Target sequence, a DUF2442 domain-containing protein from Alphaproteobacteria: MSISAESVRFDQDQMWVSLSDGRVLGVPLAWFPRLMGASQAEREAVEISAFGLHWEGLDEDVSVAGLLSGRGDAGGIGGEAA

Starting antibody Fv: VH: EVQLQQPGPVLVKPGPSVKISCKASGFTSTKGFTHWVKQSHGKSLEWIGLVLSGKGKTYYNQQFKGKATLTVDTSSSTAYMDLNSLTSEDSAVYYCTRRLLDYDGKQVWGTGTTVTVSS VL: QIVLTQSPALMAASPGEKVTITCSVSSSVGISYLHWYQQKSETSPKPWIYGTSNLVSGVPVRFSGSGSGTSYSLTISSMEAEDAATYYCQQSSYDPTTFGGGTKLEIK

Folding the sequences together gives this model.
């Protein structure tokens, strides 16, 4: 039985991921430079699945398991937004 | 060289629709967003919406829902915007723009298409 | 919707003058979410400054940006003829993203 993301919302500094077990994780956007550099509309263009959070437009993937371990996108592919 | 090519000026009558293309050249990535922006004479820039370059899912500024329809053709690397029910208020320059993930998120703007809706 | 008010709407500067253009925002947007564009006549807007103070690659170092909260500015330390253009600010913190009305900067 795995914990999955159900929804996400954003403020200026963090994303807030609601989990299937009732927890809400506050995650710094700065951990994910492509998300940090994105507009609010671009951040909202997310696909949530059993595999995690996927942003096709930003080429960014975030796993729930990774978030629960306390790791950011340490090896992620991406550039700074301009 | 990365470019977003748009058609030249278009003169149309009120009522029907117009379809504006935005063809990407100099890169082939299917990832990213294509945004569309309206610039009216005497007014600022207005964001219309975005379309995912690969899957074609769309997100609109509420002010343009029902007015604009955004699509993509990944085989030709071309995004399109359809403006329906044209009125003189739709007369503007329309730009497409993209963030290029393969170029560290560099933002590129299209050449612009002037739409004139004559009364 | 977030309204960005630029001041002045129109100004002129002689070569070598310091130029300051301001952007007042109806709600705090955060320094990472305020951007500037340069647009010359008959051309598309060019990204110029992002995240308040970061120059886009190729922008001359005489340009700088500053600000926080609801008040932001673009500064040219020494005006040059090529800097004549219209400058727009943009916020990307709130959906929909919105732009200022522009400041047309002319060379004397």
């Amino acid at each position: 039985m795995s914990i999955s993301a159900e929804s996400v919302r954003f403020d200026q500094d963090q994303m807030w991921v609601s989990l299937s077990d009732g927890r809400v994780l506050g995650v710094p956007l700065a951990w994910f430079p492509r998300l940090m550099g994105a507009s609010q509309a671009e951040r909202e263009a997310v696909e949530i699945s059993a595999f995690g959070l996927h942003w096709e437009g930003l080429d960014e993937d975030v796993s729930v398991a990774g978030l629960l371990s306390g790791r950011g996108d340490a090896g992620g592919i991406g550039g700074e937004a301009a | 060289e990365v470019q977003l090519q748009q058609p030249g000026p278009v003169l149309v009558k009120p009522g029907p629709s117009v379809k504006i293309s935005c063809k990407a050249s100099g890169f082939t990535s299917t990832k990213g967003f294509t945004h569309w922006v309206k610039q009216s004479h005497g007014k600022s820039l207005e964001w219309i919406g975005l379309v995912l370059s690969g899957k074609g899912k769309t997100y609109y500024n509420q002010q343009f829902k029902g007015k604009a329809t955004l699509t993509v053709d990944t085989s030709s690397s071309t995004a399109y915007m359809d403006l329906n029910s044209l009125t003189s208020e739709d007369s503007a320059v329309y730009y497409c723009t993209r963030r290029l993930l393969d170029y560290d998120g560099k933002q590129v703007w299209g050449t612009g298409t002037t739409v004139t809706v004559s009364s | 919707q977030i309204v960005l008010t630029q001041s002045p709407a129109l100004m002129a500067a002689s070569p070598g003058e310091k130029v300051t253009i301001t952007c007042s925002v109806s709600s705090s947007v955060g320094i990472s979410y305020l951007h500037w564009y340069q647009q010359k006549s008959e051309t598309s807007p060019k990204p110029w400054i992002y995240g308040t103070s970061n120059l886009v690659s190729g922008v001359p170092v005489r340009f700088s940006g500053s600000g926080s909260g609801t008040s932001y500015s673009l500064t040219i330390s020494s005006m040059e003829a090529e800097d004549a253009a219209t400058y727009y600010c943009q916020q990307s913190s709130y959906d929909p993203t919105t732009f200022g009305g522009g400041t047309k900067l002319e060379i004397k």

The site centres on a largely helical stretch from P33 to E47, together with E56 to D59 and the loop residue Q12. Target residues carry no prefix; H: and L: mark the antibody's heavy and light chains, each numbered sequentially. Initially, H:F33, H:H35, H:L50 and H:R99 surround E42, CDR-H2 meets E47 and E56, and the light chain engages Q12, S39, Q40 and R43. All structures and changes in binding are computed predictions, unconfirmed by measurement.

Each mutant is built on and compared with the parent sequence, the best design so far. Its replacements are kept only if it ranks better.

## Mutant 1

With H:L52F + L:G30L + L:S93P, predicted affinity falls sharply. The phenylalanine packs against E56 and G57, and the leucine gains contacts with Q12 and D13. However, proline lacks the hydroxyl of L:S93, and the hydrogen bonds to Q12 from this position and from L:V29 disappear. The added packing may be poor compensation.

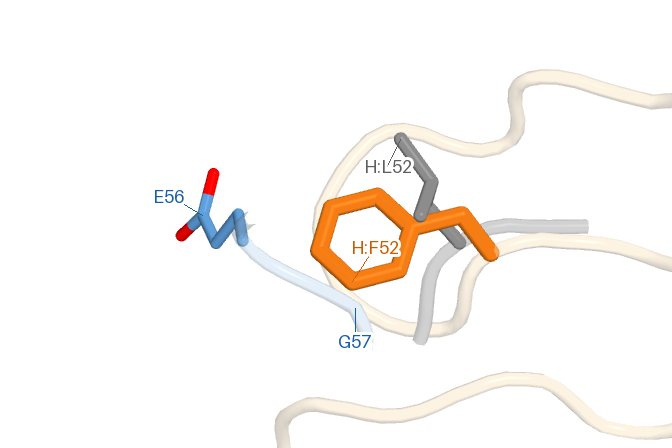
H:L52F beside E56 and G57, with the old side chain gray, the new one orange and target residues blue. Dashes in these pictures mark polar contacts in a single prediction; only those that persist from model to model count as bonds in the text.

## Mutant 2

H:F33Y + L:V29N + L:Y94D + L:D95A ranks far worse. The new tyrosine hydrogen-bonds to the E42 backbone, and L:A95 touches A41 where aspartate touched Q40. Meanwhile Q12 loses its bonds to light-chain positions 29 and 93 and its packing with L:Y33. A looser hold on this glutamine plausibly contributes.

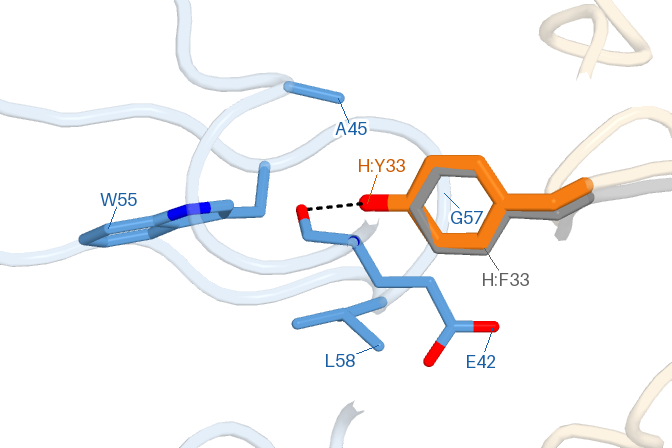
H:F33Y among E42, A45, W55, G57 and L58.

## Mutant 3

Predicted affinity rises with H:L52T + H:D104N + L:S92D + L:D95S, which becomes the parent sequence. H:T52 hydrogen-bonds to E56, which leucine only grazed, and a small hydroxyl-bearing side chain suits such an acidic neighbour. L:D92 preserves the S39 packing and the backbone bond with Q40, L:S95 settles against A41, and H:N104 has no lasting contact. The E56 bond may explain the gain, but no replacement is tested alone.

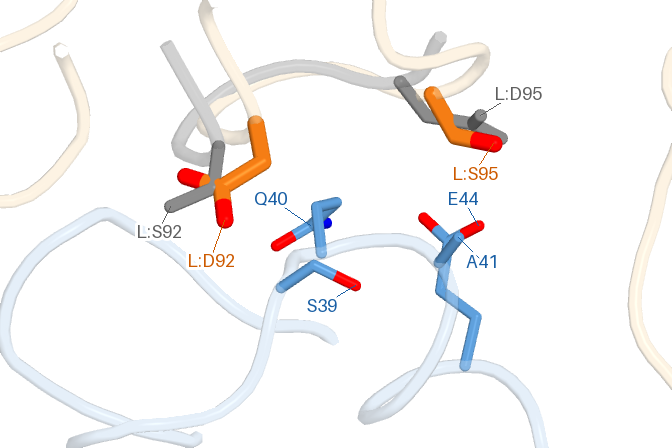
L:S92D + L:D95S near S39, Q40, A41 and E44.

## Mutant 4

H:F33V + H:H35Q + L:Y33F comes out far behind in the prediction. Where the H:F33 ring spanned E42, A45, G57 and L58, valine reaches only G57. H:Q35 still bonds to E42 but no longer packs against it. L:F33 retains its packing but, lacking a hydroxyl, loses the bonds to R43 and the Q12 backbone. Any of these losses could matter.

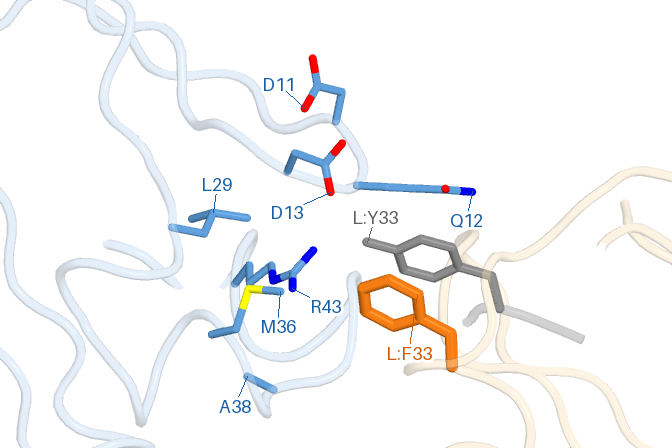
L:Y33F and its surroundings, including Q12, M36 and R43.

## Mutant 5

Predicted affinity decreases with H:G56R + L:S93T. The arginine finds no stable partner. Threonine keeps a hydroxyl, yet merely rests against Q12, and the L:V29 backbone bond to Q12 also goes. Both replacements of L:S93 thus accompany the same losses, suggesting that serine's small size matters along with its polarity.

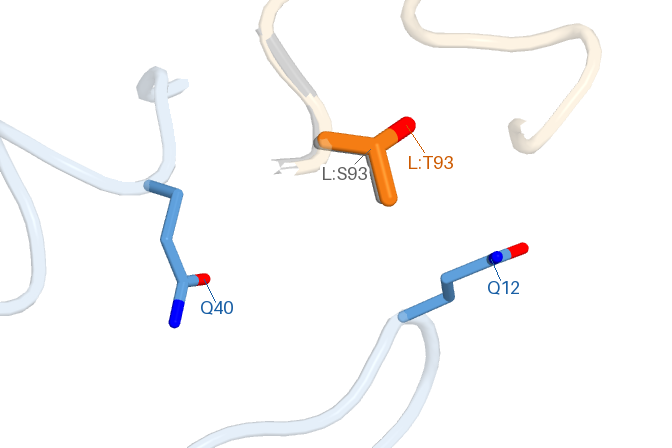
L:S93T next to Q12 and Q40.

## Mutant 6

H:S29F + H:D102Y ranks about level with the parent sequence, which stays. Position H:29 remains out of contact. Unlike the aspartate, H:Y102 reaches the target, lying against G37, A38, E42 and L58 and hydrogen-bonding to E42. H:R99 gains a bond to the G37 backbone, while H:L101 loses L58. These contacts do not readily explain the lack of a gain.

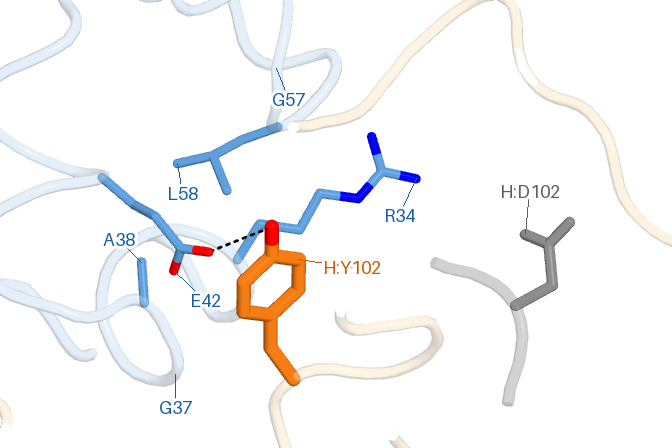
H:D102Y near G37, A38, E42 and L58, with the old binder overlaid on the new pose.

## Mutant 7

With H:T34M + H:L101D + H:D102Y, predicted affinity increases, and all three are carried forward. The tyrosine makes the contacts seen in mutant 6 and also reaches R34, and H:R99 again bonds to G37. Neither H:M34 nor H:D101 steadily touches the target. Leucine may be dispensable once tyrosine covers L58, though the difference from mutant 6 could lie in indirect effects on loop shape.

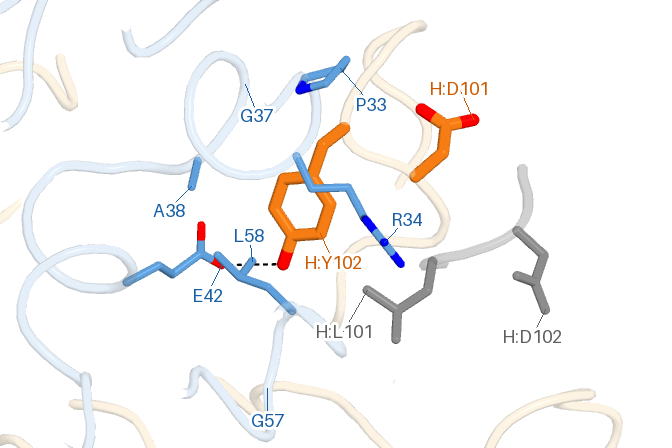
H:L101D + H:D102Y near R34, G37, A38, E42 and L58, with the old binder overlaid on the new pose.

## Mutant 8

H:H35K + H:Y59R ranks far worse. Both new residues form salt bridges, lysine with E42 and arginine with E44, while the histidine's hydrogen bond to E42 and the H:R99 bond to G37 vanish. Matching charges is apparently insufficient. One possibility is that lysine is costly to strip of water and place near the already positive H:R99.

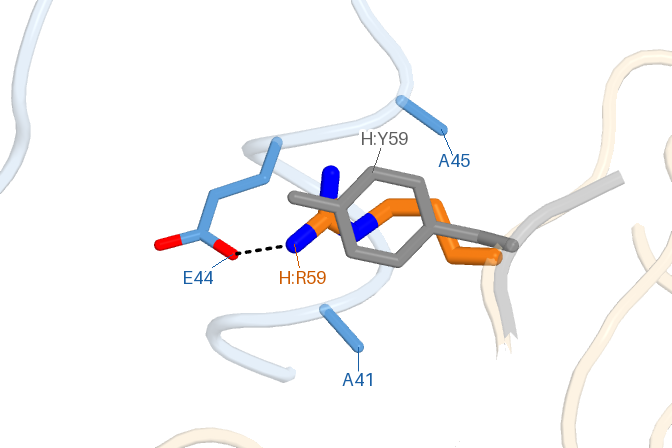
H:Y59R alongside A41, E44 and A45.

## Mutant 9

Predicted affinity falls with H:K31R + H:L50P. Arginine packs against D59 much as lysine did, whereas proline gives up the leucine's contact with A41 and E42. That loss is the likelier cause, and proline may also distort the local backbone.

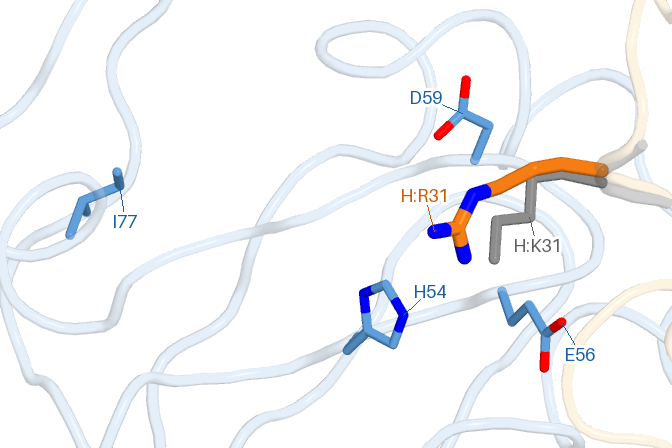
H:K31R with H54, E56, D59 and I77.

## Mutant 10

H:S29F + H:S53T comes out ahead in the prediction and becomes the parent sequence. H:F29 makes no persistent target contact, and H:T53 only brushes E56, as serine did. The contacts leave this gain unexplained.

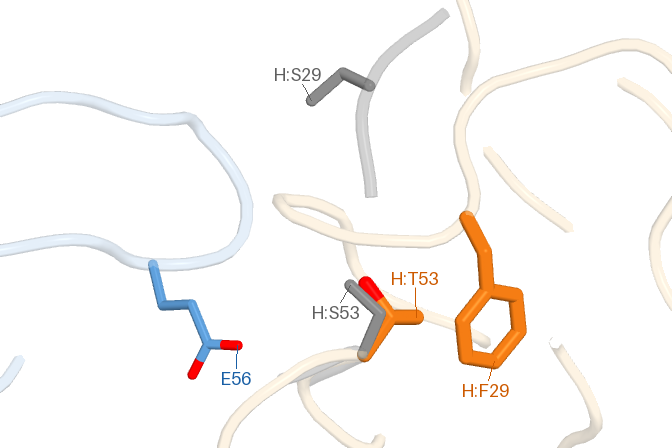
H:S29F + H:S53T, shown with E56.

## Mutant 11

For H:T52H + H:K55N + H:Y103F, predicted affinity decreases steeply. The complex cannot be modelled reliably, so its new contacts are unknown. In the parent sequence, H:T52 and H:K55 bond to E56, H:K55 forms a salt bridge with E47, and H:Y103 rests on P33. Adding bulk and removing a positive charge beside the two glutamates may disrupt this arrangement.

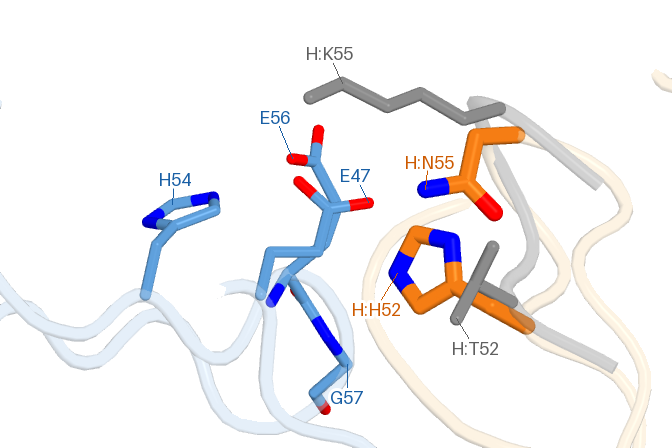
H:T52H + H:K55N, shown with E47, H54, E56 and G57.

## Mutant 12

H:G32L + H:Y102M + H:Y103Q + L:S28E ranks worse. Methionine keeps contact with A38 and L58 but loses G37 and E42, including the hydrogen bond. H:Q103 still meets P33, and the other two positions remain marginal. The loss of H:Y102, which combines a broad ring with a hydrogen-bond donor, is the most apparent explanation.

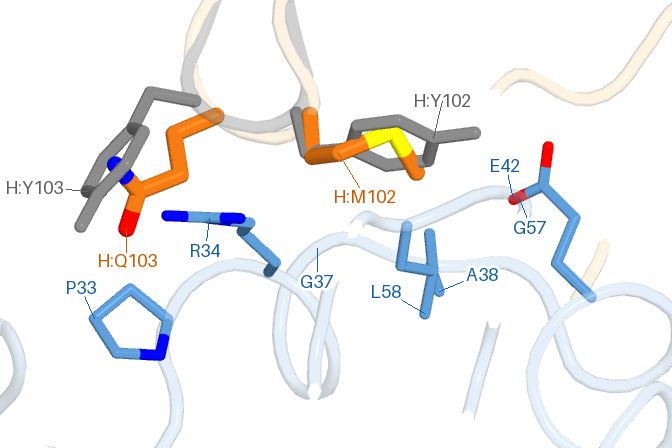
H:Y102M + H:Y103Q near P33, G37, A38, E42 and L58.

## Mutant 13

With H:Y59F + H:Y103G + L:S95R, predicted affinity falls. H:F59 retains the A45 contact, and L:R95 stays on A41 while adding a salt bridge to E44. Glycine abandons P33 and may make CDR-H3 more flexible. As in mutant 8, pairing with E44 does not carry the combination.

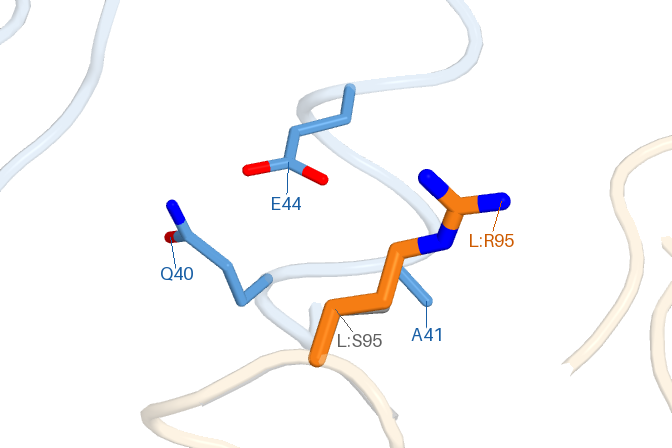
L:S95R beside Q40, A41 and E44.

## Mutant 14

H:T52I + H:Y102F + H:N104G + L:V56A comes out far behind in the prediction. Isoleucine touches E56 without a hydrogen bond, and the backbone bonds from H:G54 and H:K55 to E56 are lost too, as is H:K31 packing on D59. H:F102 contacts R34 and L58 but leaves G37, A38 and E42. The other two positions have no steady contact. The two missing hydroxyls may have helped position their loops.

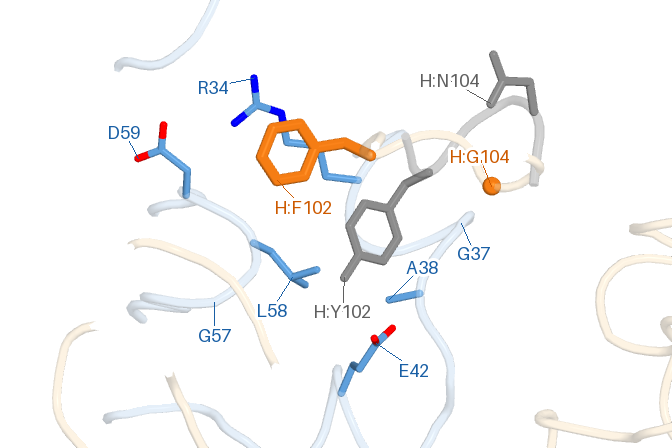
H:Y102F + H:N104G, shown with R34, G37, A38, E42 and L58.

## Mutant 15

Predicted affinity decreases with H:G32L + H:F33Y. Both gain hydrogen bonds to the target backbone, at G57 and E42 respectively. However, the ring leaves A45, H:K31 loses its packing and salt bridge with D59, and H:R99 loses G37. The new bonds seem to come at the expense of established ones.

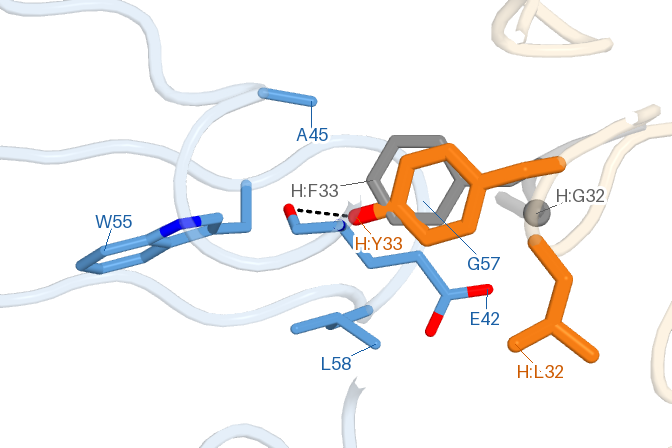
H:G32L + H:F33Y among E42, A45, W55, G57 and L58.

## What the predictions favor

Mutant 10 is the best design overall and ranks far better than the start. It carries H:S29F + H:T34M + H:L52T + H:S53T + H:L101D + H:D102Y + H:D104N + L:S92D + L:D95S.

Final sequence: VH: EVQLQQPGPVLVKPGPSVKISCKASGFTFTKGFMHWVKQSHGKSLEWIGLVTTGKGKTYYNQQFKGKATLTVDTSSSTAYMDLNSLTSEDSAVYYCTRRLDYYNGKQVWGTGTTVTVSS VL: QIVLTQSPALMAASPGEKVTITCSVSSSVGISYLHWYQQKSETSPKPWIYGTSNLVSGVPVRFSGSGSGTSYSLTISSMEAEDAATYYCQQDSYSPTTFGGGTKLEIK

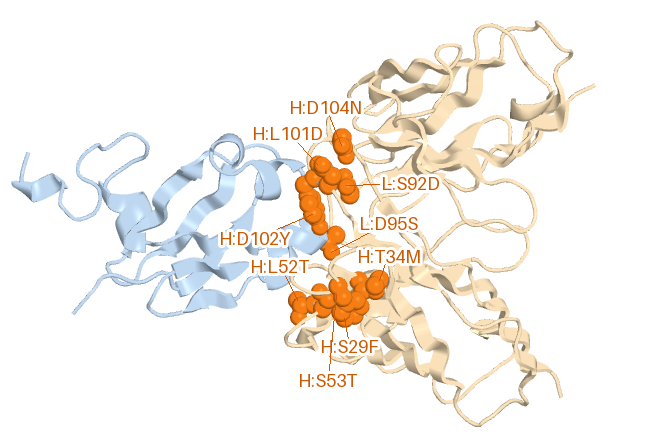
The final complex, with the target pale blue, the binder pale orange and side chains that differ from the start as orange spheres.

Because every mutant combines replacements, preferences at single positions are inferences. Around E42 and L58, the predictions favor close packing with well-placed hydrogen bonds: phenylalanine at H:33, histidine at H:35, leucine at H:50 and tyrosine at H:102, with H:R99 bonding to G37 and H:Y103 covering P33. The acidic E47, E56 and D59 are well served by a small hydroxyl-bearing residue at H:52 and lysines at H:55 and H:31. Q12 favors hydrogen bonds from the L:V29 backbone, tyrosine at L:33 and serine at L:93.

The predictions disfavor combinations that strip the hydroxyls from H:T52, H:Y102 or L:Y33, shrink or hydroxylate H:F33, or put proline at H:50 or L:93. Extra positive charge brings no predicted gain in the combinations tried, despite the acidic site. New contacts look most promising when they leave the existing bonds to Q12, E42 and E56 intact.